The target was an RNase H type-1 domain-containing protein from the bacterium Falseniella ignava. Enzymes of the RNase H family cut the RNA strand of RNA–DNA hybrids. The sequence used here may be one domain of the protein.

Target sequence: MIQIYTDAAYHPVQKTAGIGIVIDGAQRYQYQYYLTDVDDNHQTEFAAAIIAMHHLKGIASPIELIQYQSDSQIVIDSIHKRYAKKERYERLLENLLRYIDAYSLFFAKWVSERDNRYADQLARQALHQAKEAIPIDQLCLRFDCDQN

The site combined three surfaces: a helix carrying Q73, I76, D77 and H80; strands carrying Q67 and F106 to W110; and loops carrying M1, I63 to L65, S104 and L105. It was therefore greasy in the middle, around L65, L105 and F107, with charged residues such as D77 and K109 nearby.

The binder was an 85-residue minibinder that met this site with its helices 1 and 4.

Starting sequence: MSPAERQAEKNTIHYQFAALAGQYSPKAKAAYQRAKREGGPKVELSEADLQVIYDTMLDVSRNPKYDPYERADGAKVARIMEGLQ

Backbone model:
């Protein structure tokens, strides 16, 4: 079983976000990213999930049980419903579901901010460091989100 | 796929279900910890331990104290275990 935690730390004035990711299984992996030109905090939570699933391809086989955890209710709801209410999240959700559908045992679970504190700390650190910026419109180029 | 490869995949799936069920029940956690000591994902779990895991995930699927997404996940695990018999 692999547990994934994601969080984003959004700066509403600068339109930037720090991304924190923990992938915990036989080994523990941590990732941090810095995004620019973001529109809102929900977009950044979808981006965190997409980036985590990109890294998971090199870690897990298709039969691995994946427990994805986030304090973003919109991301968790959208995964289960396979539908996003707002058009601006539809493309992000489509790309996220394409990754998710490679795994036969994928479970998405909401967790409190307290239970997501490691991913939150990584995200806030990435926001303050502000290094190696990735414009949000380049997300799929950088992380190969459109891969079939 | 050879019979041995099918059994190895089945053992791996059951081990992961033990780990998940262990989040919900002390008995399932004990079953997971036994399997982990005895060889992890390669171990063929006992019928008794498989029953504990199954009963745990079936309870998760039916118990209103769990949210609708957790209940759906429990039902999926229970259905897969029924198909692996």
């Amino acid at each position: 079983m692999i547990q994934i935690y994601t969080d984003a730390a959004y700066h509403p004035v600068q339109k930037t976000a720090g991304i924190g990711i923990v992938i915990d299984g036989a080994q523990r992996y941590q990732y941090q990213y810095y995004l620019t030109d973001v529109d809102d905090n929900h977009q950044t939570e979808f981006a965190a999930a997409i980036i985590a699933m990109h890294h998971l391809k090199g870690i897990a086989s298709p039969i691995e049980l994946i427990q994805y955890q986030s304090d973003s209710q919109i991301v968790i709801d959208s995964i289960h419903k396979r539908y996003a209410k707002k058009e601006r999240y539809e493309r992000l959700l489509e790309n996220l579901l394409r990754y998710i559908d490679a795994y036969s045992l994928f479970f998405a679970k909401w967790v409190s901010e307290r239970d997501n504190r490691y991913a939150d700390q990584l995200a806030r650190q990435a926001l303050h460091q502000a290094k190696e910026a990735i414009p949000i419109d380049q997300l799929c180029l950088r992380f190969d989100c459109d891969q079939n | 796929m050879s019979p041995a490869e099918r059994q190895a995949e089945k053992n791996t799936i059951h081990y992961q279900f033990a780990a998940l069920a262990g989040q919900y029940s002390p008995k399932a956690k004990a079953a997971y910890q036994r399997a982990k000591r005895e060889g992890g994902p390669k171990v063929e779990l006992s019928e008794a331990d498989l029953q504990v895991i199954y009963d745990t995930m079936l309870d998760v699927s039916r118990n209103p104290k769990y949210d609708p997404y957790e209940r759906a996940d429990g039902a999926k695990v229970a259905r897969i275990m029924e198909g692996l018999q």

Every structure and every verdict on binding below was computed; nothing was tested in the laboratory. Each mutant was built on the parent sequence, meaning the best design so far, and replaced it only if predicted to bind better.

## E70L + V77L

Once the E70L + V77L mutant was considered, binding to the target was expected to decrease relative to the parent sequence. Both positions sit on helix 4. E70 had only grazed the target's K109, and V77 had rested against its F107; neither leucine kept a steady contact. The neighboring K76 also lost its hold on F107 and on the backbone of S104. Swapping an acid for a greasy side chain near a lysine probably did not help, but the pair was not separated.

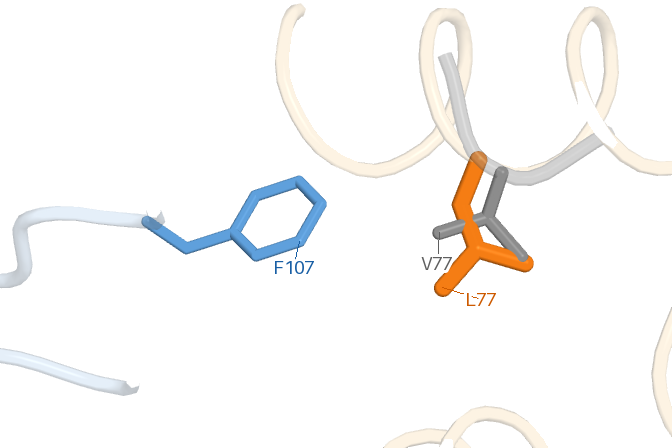
V77L in close-up, with the old side chain in gray, the new one in orange and the target's F107 in blue. Each close-up shows one of several predicted models, with close polar atoms joined by dashes; some don't hold up in repeat predictions, and the text doesn't count them.

## Y69F

The binder with Y69F was a weaker predicted hit than the parent sequence. On helix 4, Y69 had lain against the target's I76, D77 and H80 and hydrogen-bonded to D77. F69 kept only H80. Phenylalanine is tyrosine without its hydroxyl, so the loss of that polar link to D77 likely explains the drop.

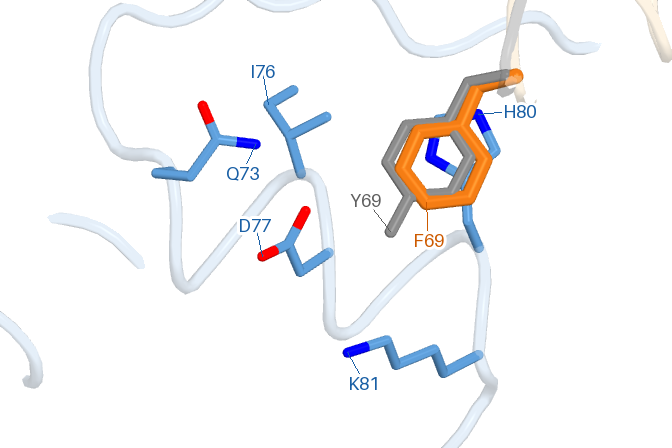
Y69F beside the target's Q73, I76, D77, H80 and K81.

## T12V + Q16Y + D73E

Given T12V + Q16Y + D73E, the binder was predicted to bind the target worse. On helix 1, V12 settled on the target's I63, which T12 had merely brushed. Q16's side chain had hydrogen-bonded to the backbone of M1, I63 and L65; Y16 bonded to E64 instead. On helix 4, E73 stayed on F107 and added a hydrogen bond to Q67. Losing Q16's backbone bonds may have outweighed these gains, though three mutations arrived together.

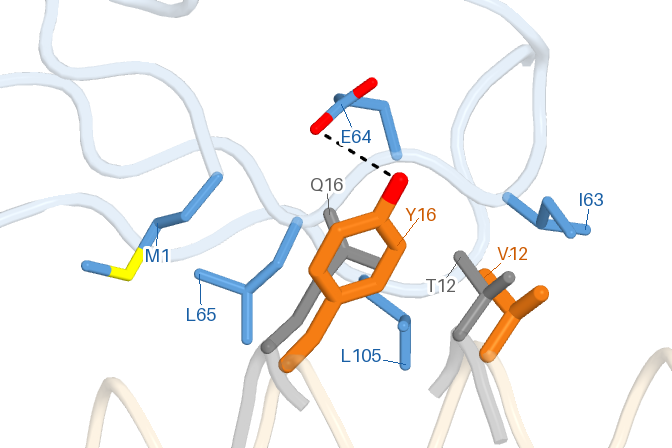
Q16Y and T12V near the target's M1, I63, E64, L65 and L105.

## L20Q

According to the prediction, L20Q made the binder worse at holding the target. L20, on helix 1, had nestled against the target's L65 and F107, and Q20 kept only L65. K76 also lost its bond to the backbone of S104, while I13 gained contact with L105. A polar amide probably suits this greasy patch less well than leucine.

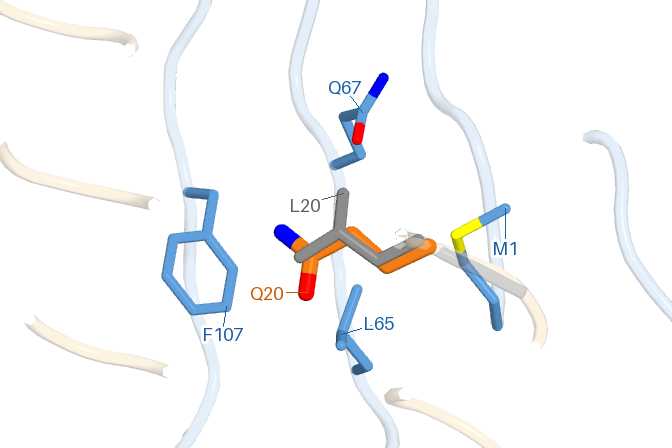
L20Q facing the target's M1, L65, Q67 and F107.

## D73Q

D73Q was best thought of as a predicted downgrade to binding. D73, on helix 4, had touched the target's F107. Q73 of the binder kept that contact and even gained a hydrogen bond to the backbone of A108. The contacts therefore do not explain the result.

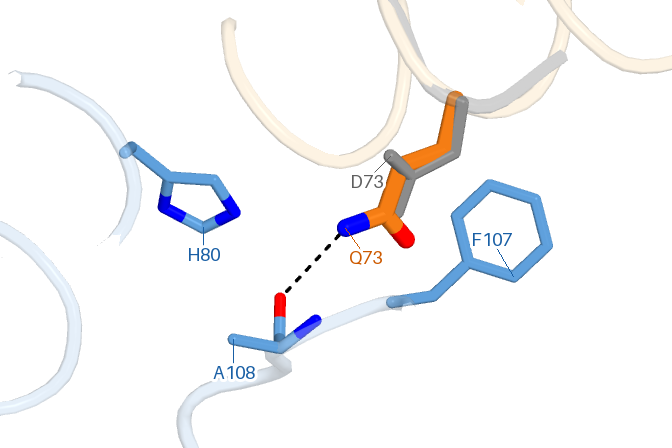
D73Q next to the target's H80, F107 and A108.

## L20F + D73N

With L20F + D73N, the binder likely ranked above the parent sequence, and both mutations were carried forward. F20 kept L65 and F107 and also reached the target's M1 and Q67. N73 stayed on F107 and hydrogen-bonded to the backbone of A108. E70 now rested on K109, while K76 lost its bond to S104. The larger aromatic ring at 20 plausibly covered more of the greasy patch, but the pair shares the credit.

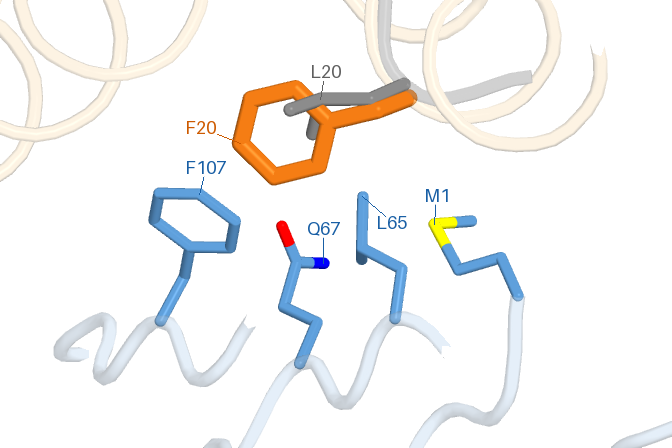
L20F against the target's M1, L65, Q67 and F107.

## Y69K + N73F

Once Y69K + N73F was considered, binding was expected to stay level with the parent sequence, which was kept. K69 gave up I76 and the bond to D77, but held H80 and hydrogen-bonded to its backbone. F73 spread over the target's L65, L105 and F107 while losing the bond to A108. Gains and losses may simply have offset each other.

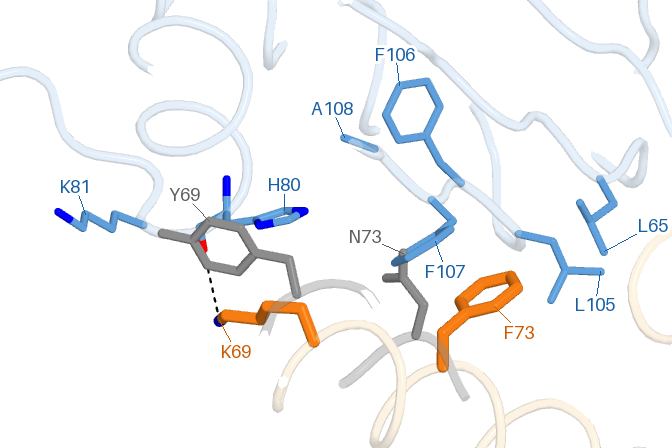
Y69K and N73F among the target's L65, H80, K81, L105, F106, F107 and A108.

## A31L + V43K + E47K

The binder with A31L + V43K + E47K was a stronger predicted hit than the parent sequence, so all three mutations were carried forward. Positions 31 (helix 2), 43 (a loop) and 47 (helix 3) had no steady target contact before or after. Elsewhere, I13 gained the target's L105 and Q23 gained M1. Those small shifts do not clearly explain the improvement, and no single mutation can be credited.

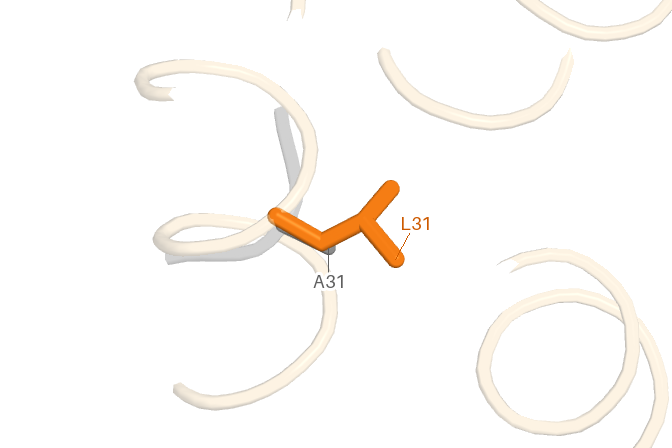
A31L, with no target residue close enough to be drawn.

## E9H

Given E9H, the binder was predicted to bind the target no differently, and the parent sequence stood. E9, near the start of helix 1, had only skimmed the target's I63, and H9 did the same. A19 gained contact with M1. With so slight a contact at 9, there was probably little to win or lose.

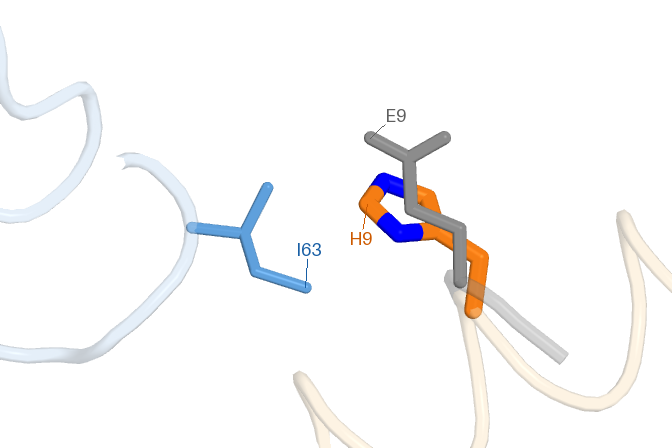
E9H near the target's I63.

## E9I

According to the prediction, E9I made the binder no better or worse at holding the target, so it was not adopted. I9 lost even the faint touch on I63, and Q23 let go of M1. Charged, aromatic or greasy, the side chain at 9 seemed to matter little.

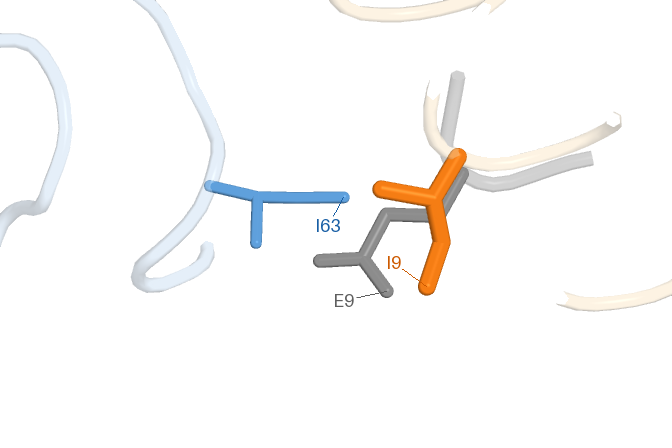
E9I near the target's I63.

## I13W + F17M + F20P

I13W + F17M + F20P was best thought of as a large predicted downgrade to binding. All three positions lie on helix 1. W13 kept the target's L105, M17 kept L65 but lost L105, and P20 lost M1. The whole binder shifted: Y69 lost I76 and its bond to D77, while A19's own backbone bonded to Q67. Proline tends to disrupt helices, which may be the main cause, but the mutations were not tested apart.

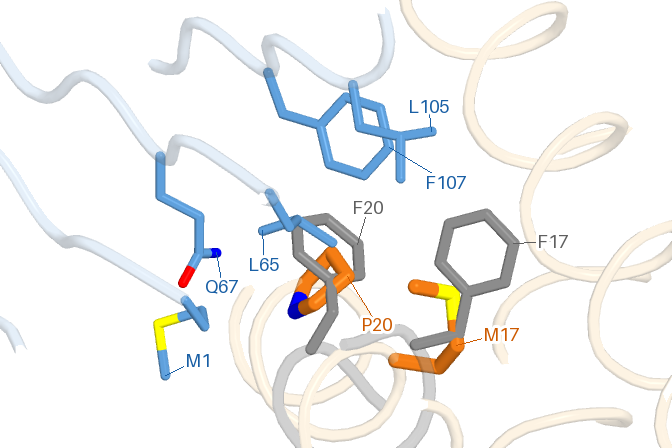
F20P and F17M around the target's M1, L65, Q67, L105 and F107.

## Q16R + F17H + I80V

With Q16R + F17H + I80V, the binder likely ranked far below the parent sequence. There, Q16 had hydrogen-bonded to the backbone of M1 and rested on L65, F17 had covered L65 and L105, and I80 of helix 4 had grazed L105. The mutant had no placement reliable enough to read contacts from. Histidine is more polar than phenylalanine, a possible poor match for the two leucines, but the blame cannot be divided.

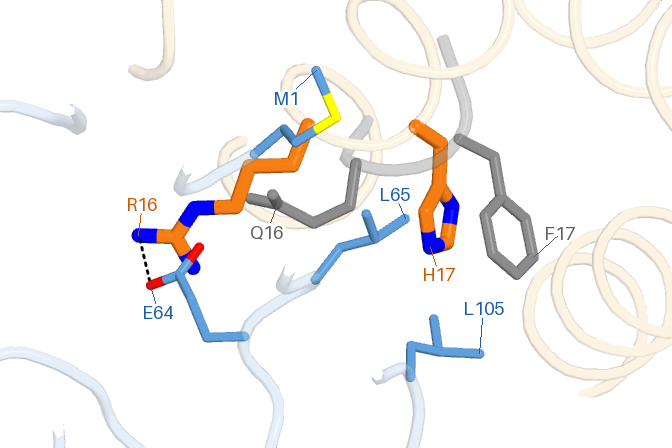
Q16R and F17H by the target's M1, E64, L65 and L105.

## F17M + Q23W + Y69R

Once F17M + Q23W + Y69R was considered, binding was expected to decrease greatly relative to the parent sequence. F17 had sat on L65 and L105, Q23 had touched M1 and hydrogen-bonded to Q67, and Y69 had gripped I76, D77 and H80. Again, no trustworthy placement emerged. Tryptophan is far bulkier than glutamine, so crowding at 23 is one possibility among several.

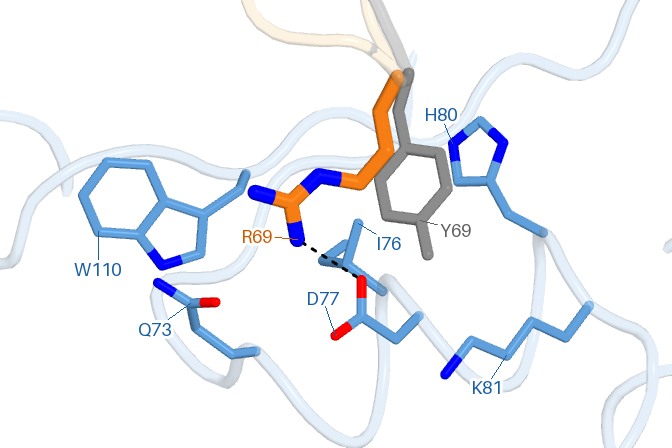
Y69R near the target's Q73, I76, D77, H80, K81 and W110.

## E70D + V77S + I80E

The binder with E70D + V77S + I80E was a predicted hit comparable to the parent sequence, which remained in place. D70 preserved E70's salt bridge with the target's K109, S77 still touched F107, and E80 settled on L105. K76 gained a bond to the backbone of F106. Keeping a negative charge opposite K109 probably helped hold binding level.

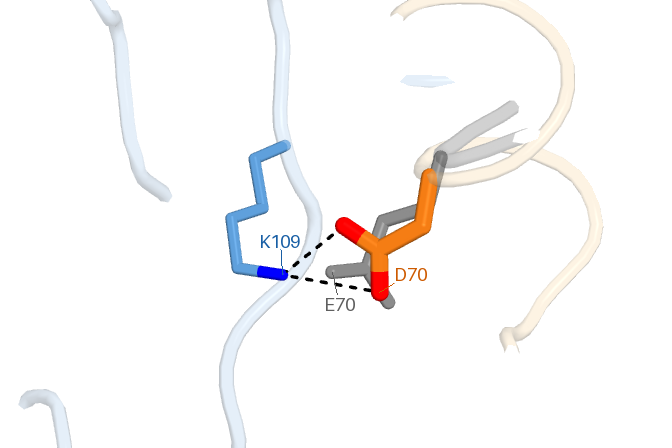
E70D opposite the target's K109.

## Y69R

Given Y69R alone, the binder was predicted to bind the target no differently, and Y69 was retained. R69 formed a salt bridge with D77, hydrogen-bonded to the target's Q73 and lay against I76, H80 and W110. Its positive charge suits D77, which may compensate for the lost tyrosine. It also suggests that R69 was not the main fault in the earlier triple mutant.

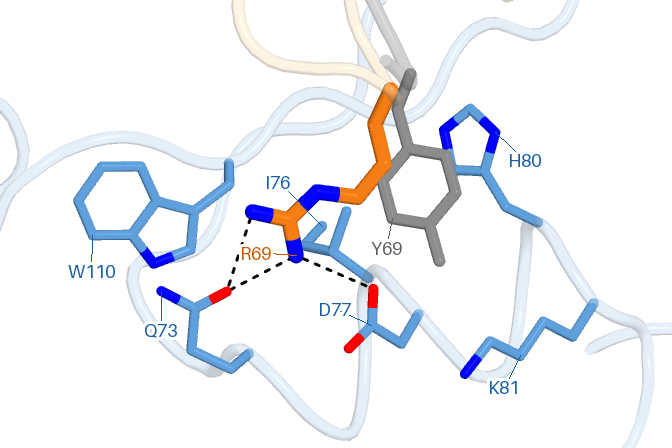
Y69R among the target's Q73, I76, D77, H80, K81 and W110.

## A4E

According to the prediction, A4E made the binder no better or worse at holding the target, and it was not carried forward. Position 4, at the start of helix 1, had no steady target contact with either side chain, which fits the level result.

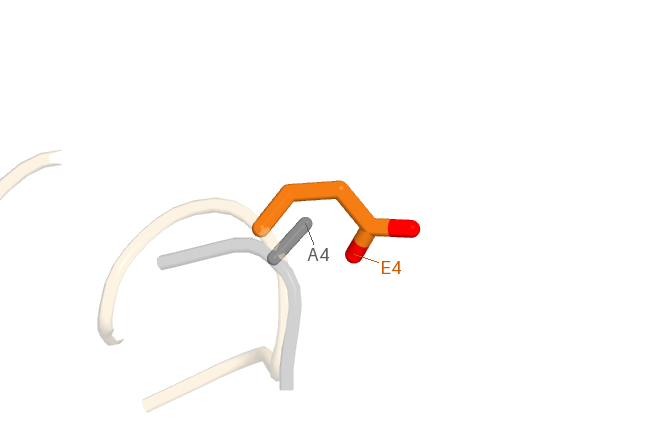
A4E, with no target residue close enough to be drawn.

## E70R + K76I

E70R + K76I was best thought of as a large predicted downgrade to binding. R70 put a positive charge beside the target's K109 where E70 had made a salt bridge, though it did bond to the backbone of W110. I76 of the binder stayed on F107, as K76 had. I13 and Q23 lost L105 and M1. Repulsion between like charges is a likely contributor, but K76I was not tested alone.

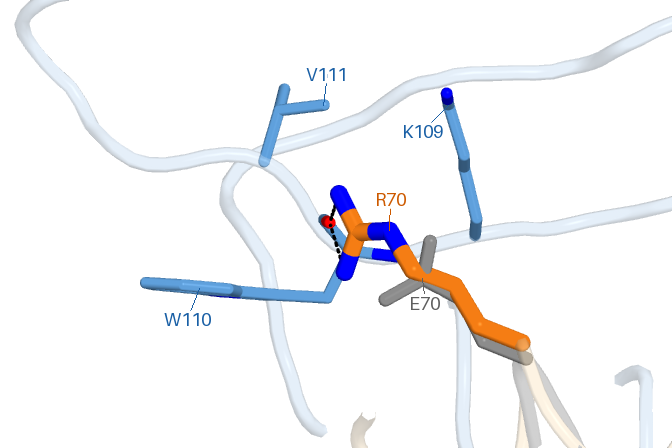
E70R beside the target's K109, W110 and V111.

## P68K

With P68K, the binder likely ranked above the parent sequence, and the mutation was adopted. P68, at the start of helix 4, had touched nothing on the target; K68 formed a salt bridge with D77. Y69 added a hydrogen bond to the target's Q73 and contact with W110, and K76 bonded to the backbone of F106. As the only mutation, P68K earns the predicted gain, plausibly through its opposite charge to D77.

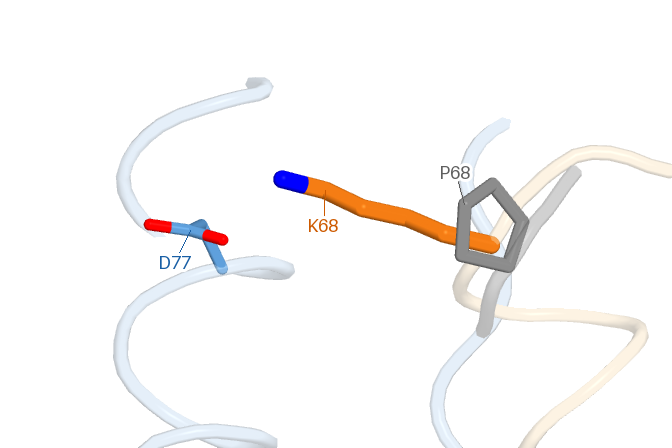
P68K reaching the target's D77.

## The final design

The P68K mutant was the best design overall, predicted to bind far better than the starting sequence. It carried L20F, D73N, A31L, V43K, E47K and P68K.

Final sequence: MSPAERQAEKNTIHYQFAAFAGQYSPKAKALYQRAKREGGPKKELSKADLQVIYDTMLDVSRNPKYDKYERANGAKVARIMEGLQ

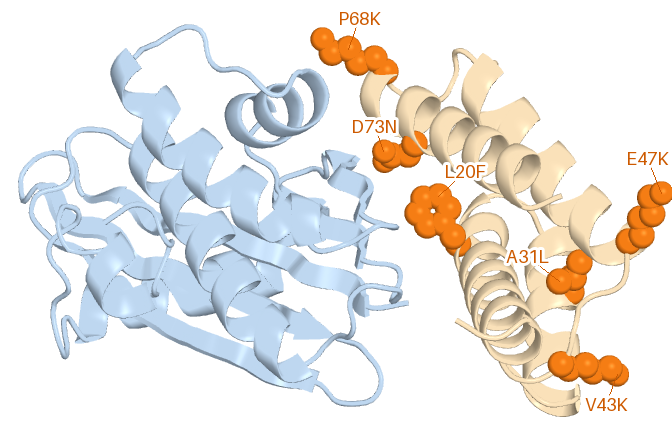
The whole final complex, with the target in pale blue, the binder in pale orange and the side chains that differ from the start as orange spheres.

## What this target wants from a binder

The predictions favored a greasy face on helix 1. Position 20 wanted a large hydrophobic side chain: glutamine was worse, and phenylalanine appeared in a better pair. F17 covered L65 and L105, and every group that replaced it fell far behind, though never in isolation. Q16 looked worth keeping for its bonds to the loop backbone, with the same caution.

On helix 4, the predictions favored polar or positive partners for D77: lysine at 68, and tyrosine or arginine at 69, but not phenylalanine. Position 70 suited an acid facing K109; a positive charge there is best avoided. Asparagine at 73 was in a better pair, while glutamine was worse for no visible reason. K76 and V77 are sensible to keep, on thinner evidence.

Proline within helix 1 looked risky. Positions 4 and 9 mattered little, and the gain from 31, 43 and 47 came without contacts, a reminder that the interface does not explain everything.